The target was the YARHG domain-containing protein from Methylobacterium.

Target sequence: MAAAASIVLAGTLPALAQSCDELWYQRNLIYKEAGYCFKTANAIRSFGNAGCRFDNQADVPLSARDRAEVDSIRSMERSMRCAP

Starting antibody Fv, numbered sequentially along each chain: VH: QVQLTESGPGLVAPSQSLSITCTVSGFSLTIYSVHWVRQPPGKGLEWLVVITVLGITYYNSALKSRLSISKDNSKSQVFLKMNSLQTDDTAMYYCARDSAYAYWGQGTTLTVSS VL: DIELTQSPATLSVTPGDSVSLSCRASQSIVMVLHWYQQKSHESPRLLIKYATQLMSGIPSRFSGSGSGTDFTLSINSVETEDFGMYFCQQDYGSPVTFGGGTKLEIK

The two are predicted to dock like this:
């Protein structure tokens, strides 16, 4: 029976187990922690703007890994057809 | 309550391998990255590696050939392996959350001695 | 690698003194600089993130300033619980690096 191959491949379940809501949250949490002032109602409700310092997303001082992670998350959101 | 806890072997002989586990609670590994940082006795802090929320890994280049990191999101565990241990790998090993480390584990001591 | 140079290596003070600890980066890290306190046999404690953002629960006598390459941690009126090691850390560039530390000790 070939059923053993499908169980062995269960450990390869895609990293895409994350939802669009989780990806959106992860990306914006990076910006929240770095002091971004959110503009959308959803982001303001989720993270708030208390103590924010940067009105333009391009001005936010992200770490090297945060910049790379934002790019990776955006790529994943695109491949999953998440709403903009 | 956010908590990170390291567990490891304590004492290891030179040339052998280290395996340490960071068990987390109060947050999800799908939302926050985890870093490993070590501190030799009486000395400063040295960053080792990060595993990101998407499972991407970045290593300290000086140690990259000897390090590997992985995680199990469902078990809330992060695993560090270091090969070819030498006596100067003796240190406290910490796991820490996120890029500005607001949360640290208590650390686990590794002693590398023959 | 981006080097962080902390000075002085040791700072001996009397409680009530105000002090400034320096961290200098070998290249611009914008504001991606964090400050930690570490007491004997304890894990580091994040005081300030992104050069100036005081963490919740940290006394207001701590403040951070600077951008680019020169950063300062200030402690107004040092308390006895403030003695210990202080480290700066950057993660603007890869790898993550820490300064060598400043020991704040009682005179």
């Amino acid at each position: 029976m070939a059923a053993a191959a499908s169980i062995v491949l269960a450990g390869t379940l895609p990293a895409l187990a994350q939802s669009c809501d989780e990806l959106w949250y992860q990306r914006n949490l990076i910006y929240k922690e770095a002091g971004y002032c959110f503009k959308t109602a959803n982001a303001i409700r989720s993270f708030g703007n208390a103590g924010c310092r940067f009105d333009n997303q391009a001005d936010v001082p992200l770490s090297a890994r945060d910049r790379a992670e934002v790019d990776s998350i955006r790529s994943m959101e695109r491949s999953m057809r998440c709403a903009p | 309550q956010v908590q990170l806890t390291e567990s490891g072997p304590g004492l290891v002989a030179p040339s052998q391998s280290l395996s340490i586990t960071c068990t987390v609670s109060g947050f999800s590994l799908t939302i926050y990255s985890v870093h490993w940082v070590r501190q030799p006795p009486g000395k400063g802090l040295e960053w080792l590696v990060v595993i990101t929320v998407l499972g991407i890994t970045y290593y300290n280049s000086a140690l990259k050939s000897r390090l590997s990191i992985s995680k199990d999101n469902s078990k809330s565990q992060v695993f560090l392996k270091m090969n070819s241990l030498q006596t100067d790998d003796t240190a406290m090993y910490y796991c820490a959350r996120d890029s500005a480390y607001a949360y640290w584990g208590q650390g686990t001591t590794l002693t590398v001695s023959s | 690698d981006i080097e962080l140079t902390q000075s002085p290596a040791t700072l001996s003070v009397t409680p009530g003194d105000s002090v400034s600890l320096s961290c200098r980066a070998s290249q611009s890290i914008v504001m991606v600089l964090h400050w930690y306190q570490q007491k004997s046999h304890e894990s580091p404690r994040l005081l300030i993130k992104y050069a100036t953002q005081l963490m919740s629960g940290i006394p207001s006598r701590f403040s951070g300033s600077g951008s680019g390459t020169d950063f300062t941690l200030s402690i107004n009126s040092v308390e006895t619980e403030d003695f210990g090691m202080y480290f700066c850390q950057q993660d603007y560039g890869s790898p993550v690096t820490f300064g060598g530390g400043t020991k704040l000790e009682i005179k």

Every structure described here, and every gain, loss or neutral result, was a computational estimate rather than a measurement.

Round 1 changed V to N at light-chain position 32, and predicted affinity was much lower. In the starting design, this CDR-L1 valine rested against target P61 and S63. Asparagine is similar in size but polar, so it may have been a poor replacement beside the proline ring. The variant could not be placed reliably on the target, which left that explanation unconfirmed. The starting design remained the current lead.

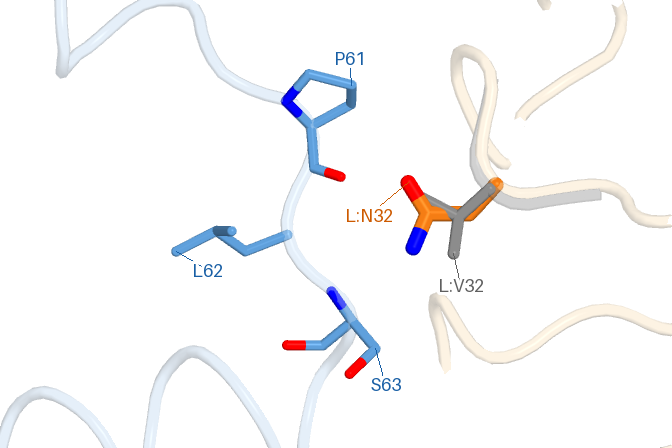
V to N at light-chain position 32 is overlaid on the earlier pose near target P61, L62 and S63, with the old side chain gray, the new one orange and target residues blue. Only one of the repeated predictions is pictured each time, with dashes for its possible hydrogen bonds; a bond that most other predictions lack is treated as absent in the text.

Round 2 combined T to V at heavy-chain position 30, V to F at light-chain position 32 and K to R at light-chain position 49. The set was computed to be unfavorable and was dropped. In the current lead, heavy-chain T30 made a backbone hydrogen bond with target Q26, and light-chain K49, a framework residue, formed a salt bridge with target E33. Arginine kept the charge in a different shape, while phenylalanine may have crowded target P61 and S63. No dependable complex emerged, and the loss could not be assigned to any one change.

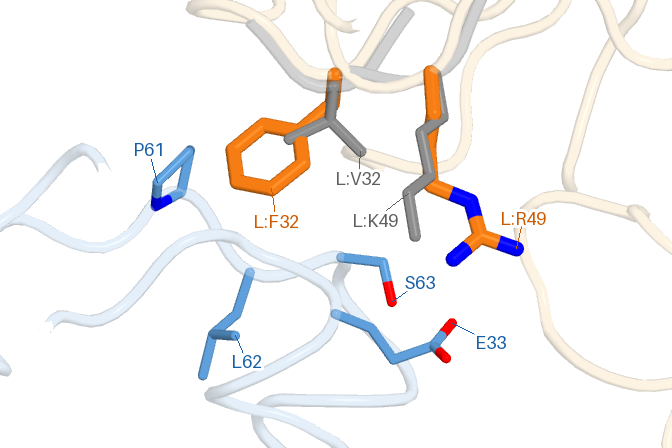
V to F at light-chain position 32 and K to R at light-chain position 49 are overlaid on the earlier pose near target E33, P61, L62 and S63.

Round 3 changed L to I at heavy-chain position 54 and Y to P at heavy-chain position 58, for a predicted loss. These CDR-H2 residues had both touched a target helix, the leucine at S72 and I73 and the tyrosine at R65. Isoleucine branches closer to the backbone than leucine, and proline both removes the aromatic ring and restricts the backbone. Either could have spoiled the fit, but the variant's position was too uncertain to tell. Neither change was kept.

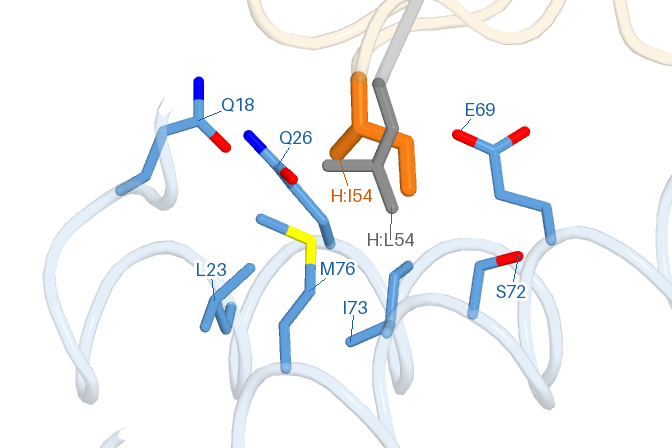
L to I at heavy-chain position 54 is shown with target residues including E69, S72, I73 and M76.

In round 4, Q to T at light-chain position 53 had a positive predicted effect. The CDR-L2 glutamine had simply lain against target R53, whereas threonine formed a hydrogen bond with it. A short side chain has little flexibility to lose on binding, and this one apparently put its hydroxyl at a suitable distance from the target loop. The variant became the current lead.

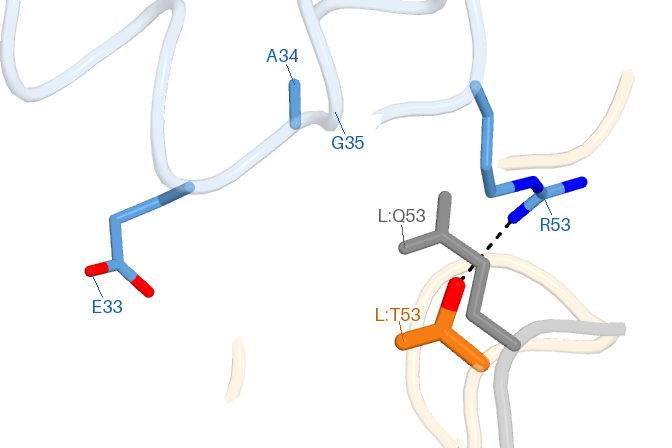
Q to T at light-chain position 53 is shown with target E33, A34, G35 and R53.

Round 5 tried D to R at light-chain position 91, which brought a large predicted loss and was discarded. The CDR-L3 aspartate had touched target S63, shared a backbone-to-backbone hydrogen bond with target A64 and formed a salt bridge with target R65. The variant gave no trustworthy structure of the complex. A plausible reading was that a long, positive side chain both crowded this close approach and repelled the target arginine.

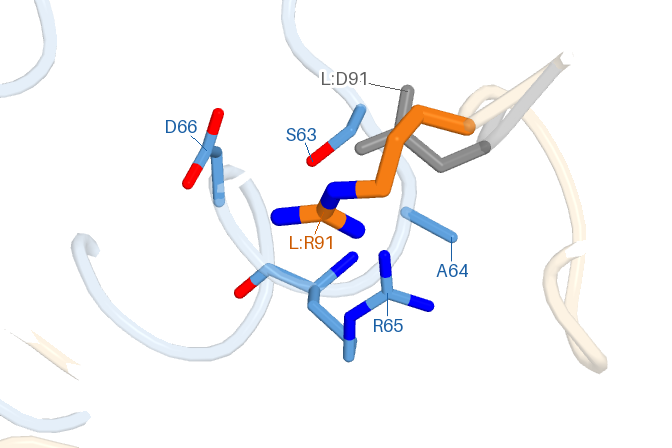
D to R at light-chain position 91 is overlaid on the earlier pose near target S63, A64, R65 and D66.

Round 6 changed S to D at light-chain position 94, and predicted affinity was higher. The serine, also in CDR-L3, had made no lasting contact with the target. Aspartate reached target R65 and formed a salt bridge, so the gain probably came from bringing an idle position into contact with that arginine. The change was carried forward.

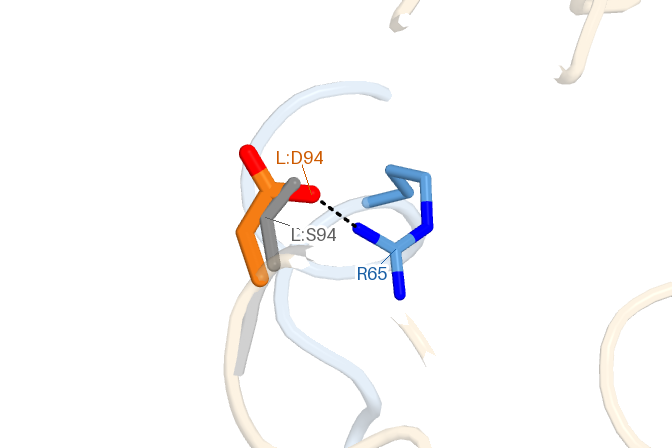
S to D at light-chain position 94 is shown with target R65.

Round 7 combined I to L at heavy-chain position 31, M to L at light-chain position 31 and V to N at light-chain position 32. Together they were computed to be favorable, and all three entered the current lead. In CDR-H1, isoleucine had touched target E22 and Y25, while leucine lay against target Y25 and L29, a more hydrophobic pair. In CDR-L1, methionine had only grazed target R53, F54 and P61, while leucine settled onto the rings of the last two. Light-chain N32 kept valine's contact with target P61, gave up target S63 and added a hydrogen bond to the P61 backbone. Elsewhere, light-chain D91 lost its salt bridge with target R65, and light-chain Y92 lost its backbone bond to target A64.

The same asparagine had been strongly unfavorable in the round 1 prediction. Its effect therefore seemed to depend on its surroundings, perhaps on the new leucine next door, although this round isolated none of the three changes.

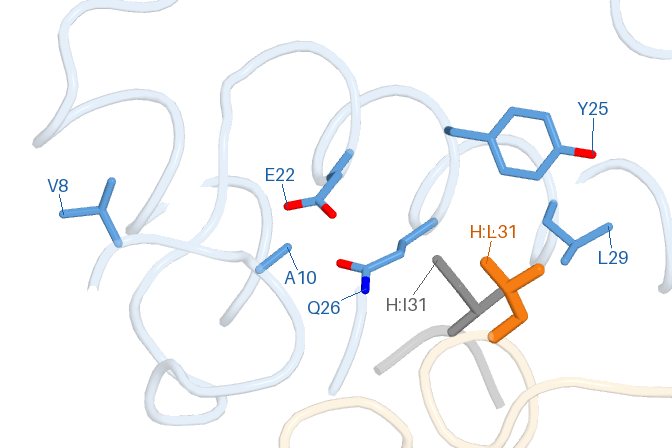
I to L at heavy-chain position 31 is shown with target residues including E22, Y25, Q26 and L29.

Round 8 changed L to W at heavy-chain position 54, and the predicted effect was negative. Leucine had fitted against target E69, S72, I73 and M76, with a backbone hydrogen bond to E69. Tryptophan left S72 but kept the other partners and reached target L23 and Q26 as well. Meanwhile, heavy-chain T52 lost its hydrogen bond and packing with target E69, and heavy-chain V53 lost contact with target Q26. The large ring appeared to win its contacts at its neighbors' expense, and leucine stayed.

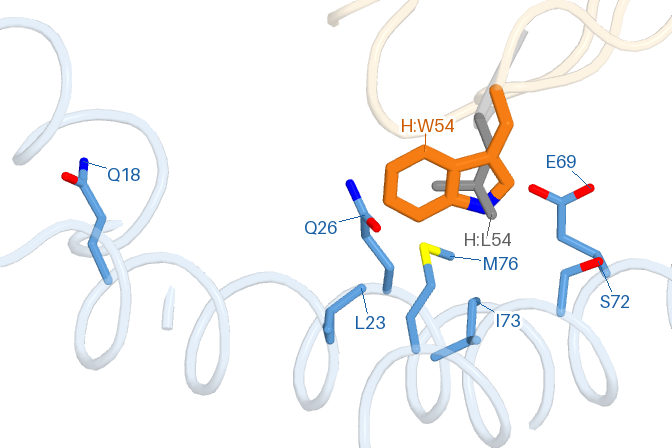
L to W at heavy-chain position 54 is shown with target residues including L23, Q26, E69, S72, I73 and M76.

In round 9, N to M at light-chain position 32 left predicted affinity about the same. Methionine gave up the hydrogen bond to the target P61 backbone and spread along target P61, L62 and S63. Light-chain D91 lost its contacts with target S63 and A64, and heavy-chain L54 lost target S72. Broader packing may have roughly offset these losses. The current lead kept asparagine.

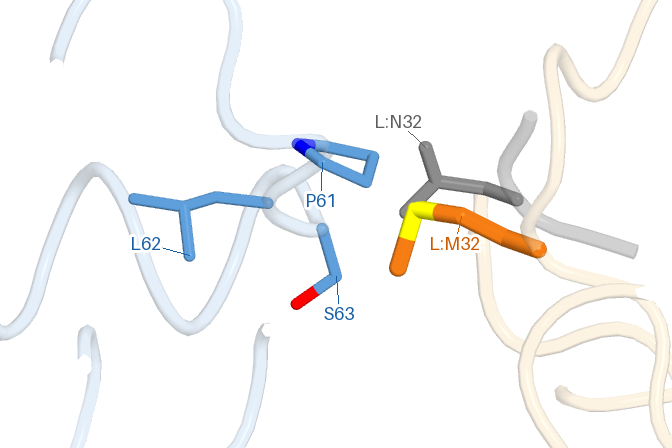
N to M at light-chain position 32 is shown with target P61, L62 and S63.

Round 10 tried S to I at heavy-chain position 99, which was computed to be unfavorable. The CDR-H3 serine had only brushed target D66, whereas isoleucine pressed against target I30 and E33. Light-chain K49 gained a salt bridge with target E33, and the backbone bond to target A64 passed from light-chain D91 to Y92. However, heavy-chain L31 lost target L29 and heavy-chain L54 lost its packing on target E69. The added bulk may have shifted the heavy chain, though these mixed contacts did not clearly explain the result. Serine was retained.

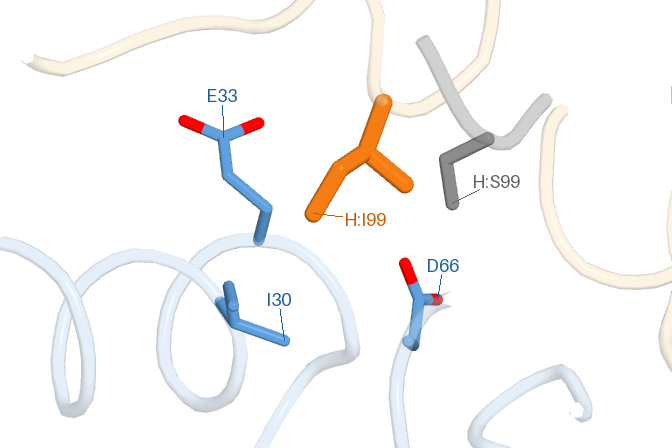
S to I at heavy-chain position 99 is shown with target I30, E33 and D66.

Round 11 changed D to N at light-chain position 91, with a neutral predicted effect. Asparagine has nearly the shape of aspartate, and it preserved both the contact with target S63 and the backbone bond to target A64. The salt bridge from this position was already absent in the current lead. Read alongside round 5, this suggested that a negative charge was dispensable here, while a long, positive side chain was poorly tolerated. Aspartate stayed.

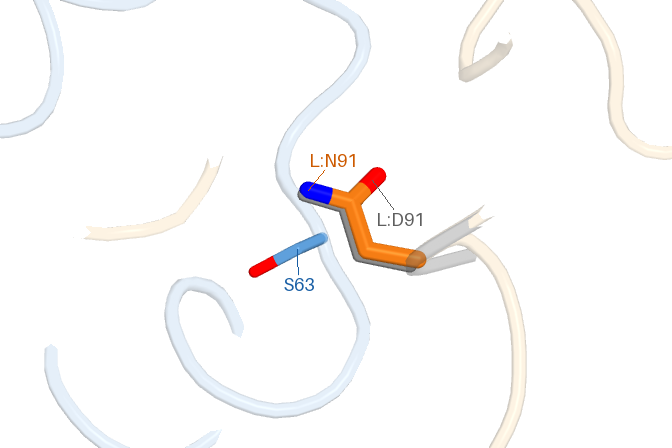
D to N at light-chain position 91 is shown with target S63.

Round 12 changed N to Y at light-chain position 32, and predicted affinity was far lower. Asparagine had nestled against target P61 and bonded to its backbone, but the tyrosine variant had no reliable placement. Since flexible methionine had been tolerated, losing the hydrogen bond was unlikely to be the whole cause. More probably, a rigid aromatic ring did not fit, which was also consistent with the phenylalanine-containing variant of round 2. The change was rejected.

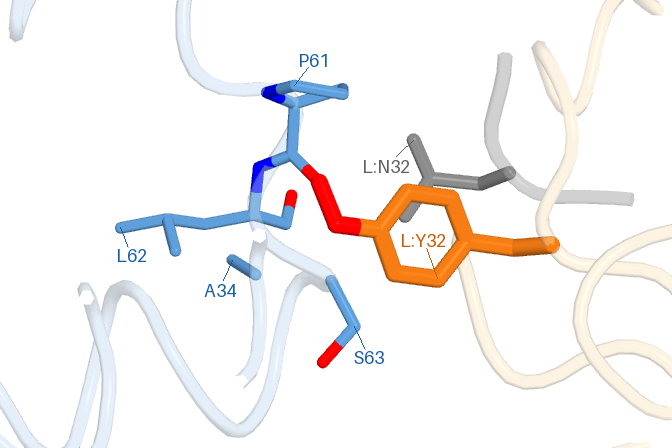
N to Y at light-chain position 32 is shown with target A34, P61, L62 and S63.

In round 13, D to V at light-chain position 94 was computed to be neutral. Valine lost the salt bridge but still lay against target R65. Light-chain Y92 regained its backbone bond to target A64, while contacts disappeared between heavy-chain V50 and target R65, heavy-chain L54 and target S72, and light-chain D91 and target S63. This qualified the lesson of round 6: reaching the arginine, which serine had not done, may have mattered more than pairing with its charge. The current lead was unchanged.

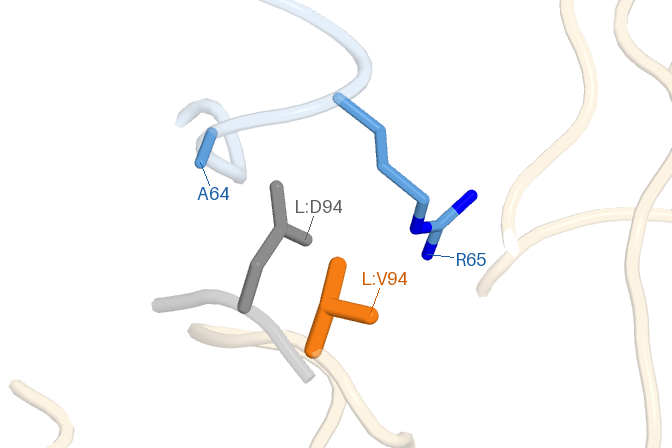
D to V at light-chain position 94 is shown with target A64 and R65.

Round 14 paired V to L at heavy-chain position 53 with D to G at heavy-chain position 98, for a predicted gain. Valine had touched target Q26 and made a backbone hydrogen bond to target E69. The longer leucine lacked that bond but packed against both residues, while heavy-chain L54 lost target S72. Neither aspartate nor glycine at the CDR-H3 position held a steady target contact. In the starting design, however, that aspartate had sat near the like-charged target E33, so glycine may have eased repulsion or let the loop relax. The two contributions could not be separated, and both changes were carried forward.

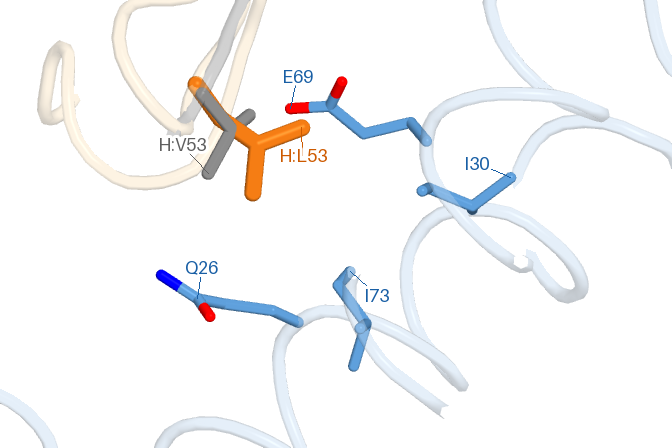
V to L at heavy-chain position 53 is shown with target Q26, I30, E69 and I73.

Round 15 changed L to I at heavy-chain position 31 and I to T at heavy-chain position 56. The predicted effect was negative, and the pair was set aside. The restored isoleucine at position 31 kept target Y25 but exchanged target L29 for Q26. At position 56, in CDR-H2, isoleucine had skimmed target E69 and S72, and threonine skimmed only E69. Heavy-chain Y32 also lost its hydrogen bond and packing with target E33, and heavy-chain L54 lost target I73. Poorer coverage of the target helices was a likely cause, though either change could have been responsible.

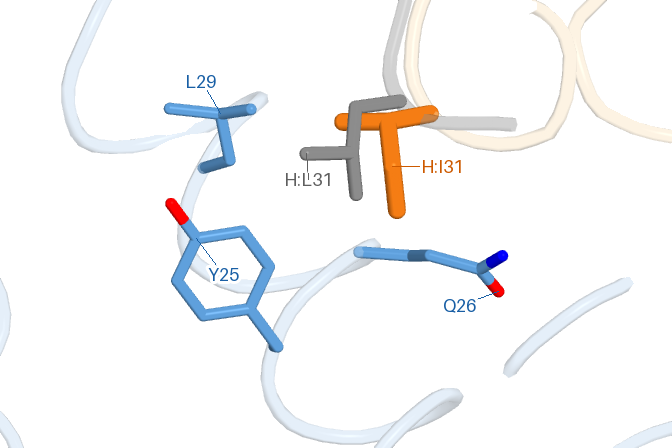
L to I at heavy-chain position 31 is shown with target Y25, Q26 and L29.

Round 16 tried Y to T at light-chain position 92, and predicted affinity hardly moved. The CDR-L3 tyrosine had made a backbone hydrogen bond to target R67, whereas threonine bonded backbone to backbone with target A64. Light-chain D91 recovered its salt bridge with target R65. Against that, heavy-chain Y32 and Y58 lost hydrogen bonds to target E33 and R65, respectively, and light-chain N32 lost its packing on target P61. Position 92 seemed to act mainly through its backbone, which would explain why the ring was expendable. The change was not adopted.

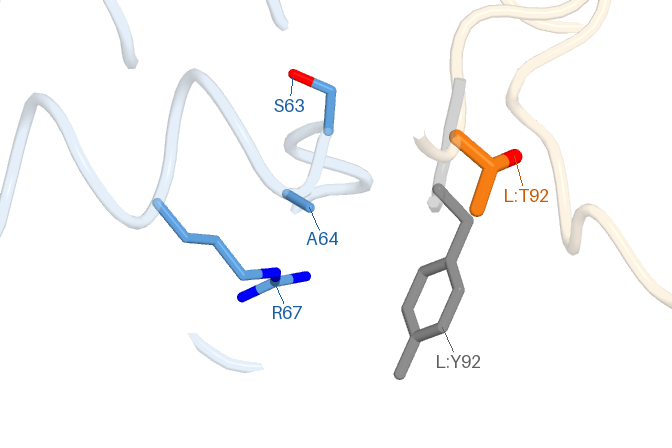
Y to T at light-chain position 92 is shown with target S63, A64 and R67.

The best design overall was the one from round 14, with a confidently modelled interface and a predicted affinity far higher than at the start. It carried heavy-chain L31, L53 and G98, together with light-chain L31, N32, T53 and D94.

Final sequence: VH: QVQLTESGPGLVAPSQSLSITCTVSGFSLTLYSVHWVRQPPGKGLEWLVVITLLGITYYNSALKSRLSISKDNSKSQVFLKMNSLQTDDTAMYYCARGSAYAYWGQGTTLTVSS VL: DIELTQSPATLSVTPGDSVSLSCRASQSIVLNLHWYQQKSHESPRLLIKYATTLMSGIPSRFSGSGSGTDFTLSINSVETEDFGMYFCQQDYGDPVTFGGGTKLEIK

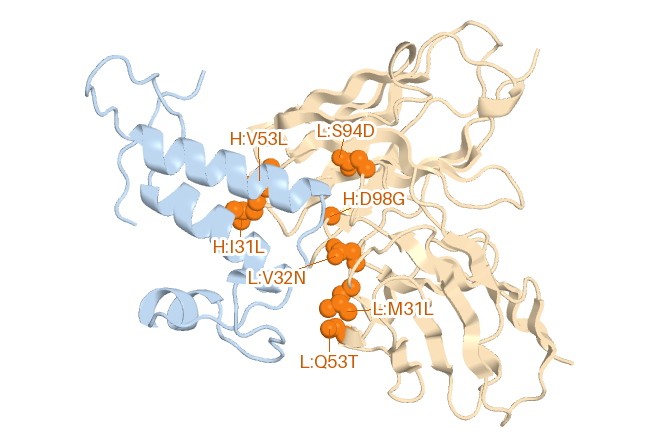
The whole final complex is shown with the target pale blue, the binder pale orange and the side chains that differ from the start as orange spheres.

On the heavy-chain side, the predictions favored medium-sized hydrophobic side chains against the target helices: L31 on target Y25 and L29, L53 on target Q26 and E69, and L54 on target E69, I73 and M76. Hydrogen bonds surrounded this packing, joining heavy-chain T30, Y32, T52, Y58 and S99 to target Q26, E33, E69, R65 and D66, respectively. The favored design also had glycine in place of the acid at heavy-chain position 98.

On the light-chain side, the predictions favored a leucine at position 31 on target F54 and P61, with asparagine or flexible methionine beside it at position 32. They also favored a short hydrogen-bonding side chain at position 53 facing target R53, a compact aspartate or asparagine at position 91 beside target S63 and A64, and a side chain at position 94 that reached target R65, whether charged or not. Light-chain K49 supplied a positive partner for target E33.

The predictions argued against aromatic rings at light-chain position 32, asparagine there as a lone change to the starting design, arginine at light-chain position 91, tryptophan at heavy-chain position 54 and isoleucine at heavy-chain position 99. They also disfavored heavy-chain I54 paired with P58. Across this surface, they tended to prefer modest adjustments of shape and reach over added bulk that cost neighboring residues their contacts.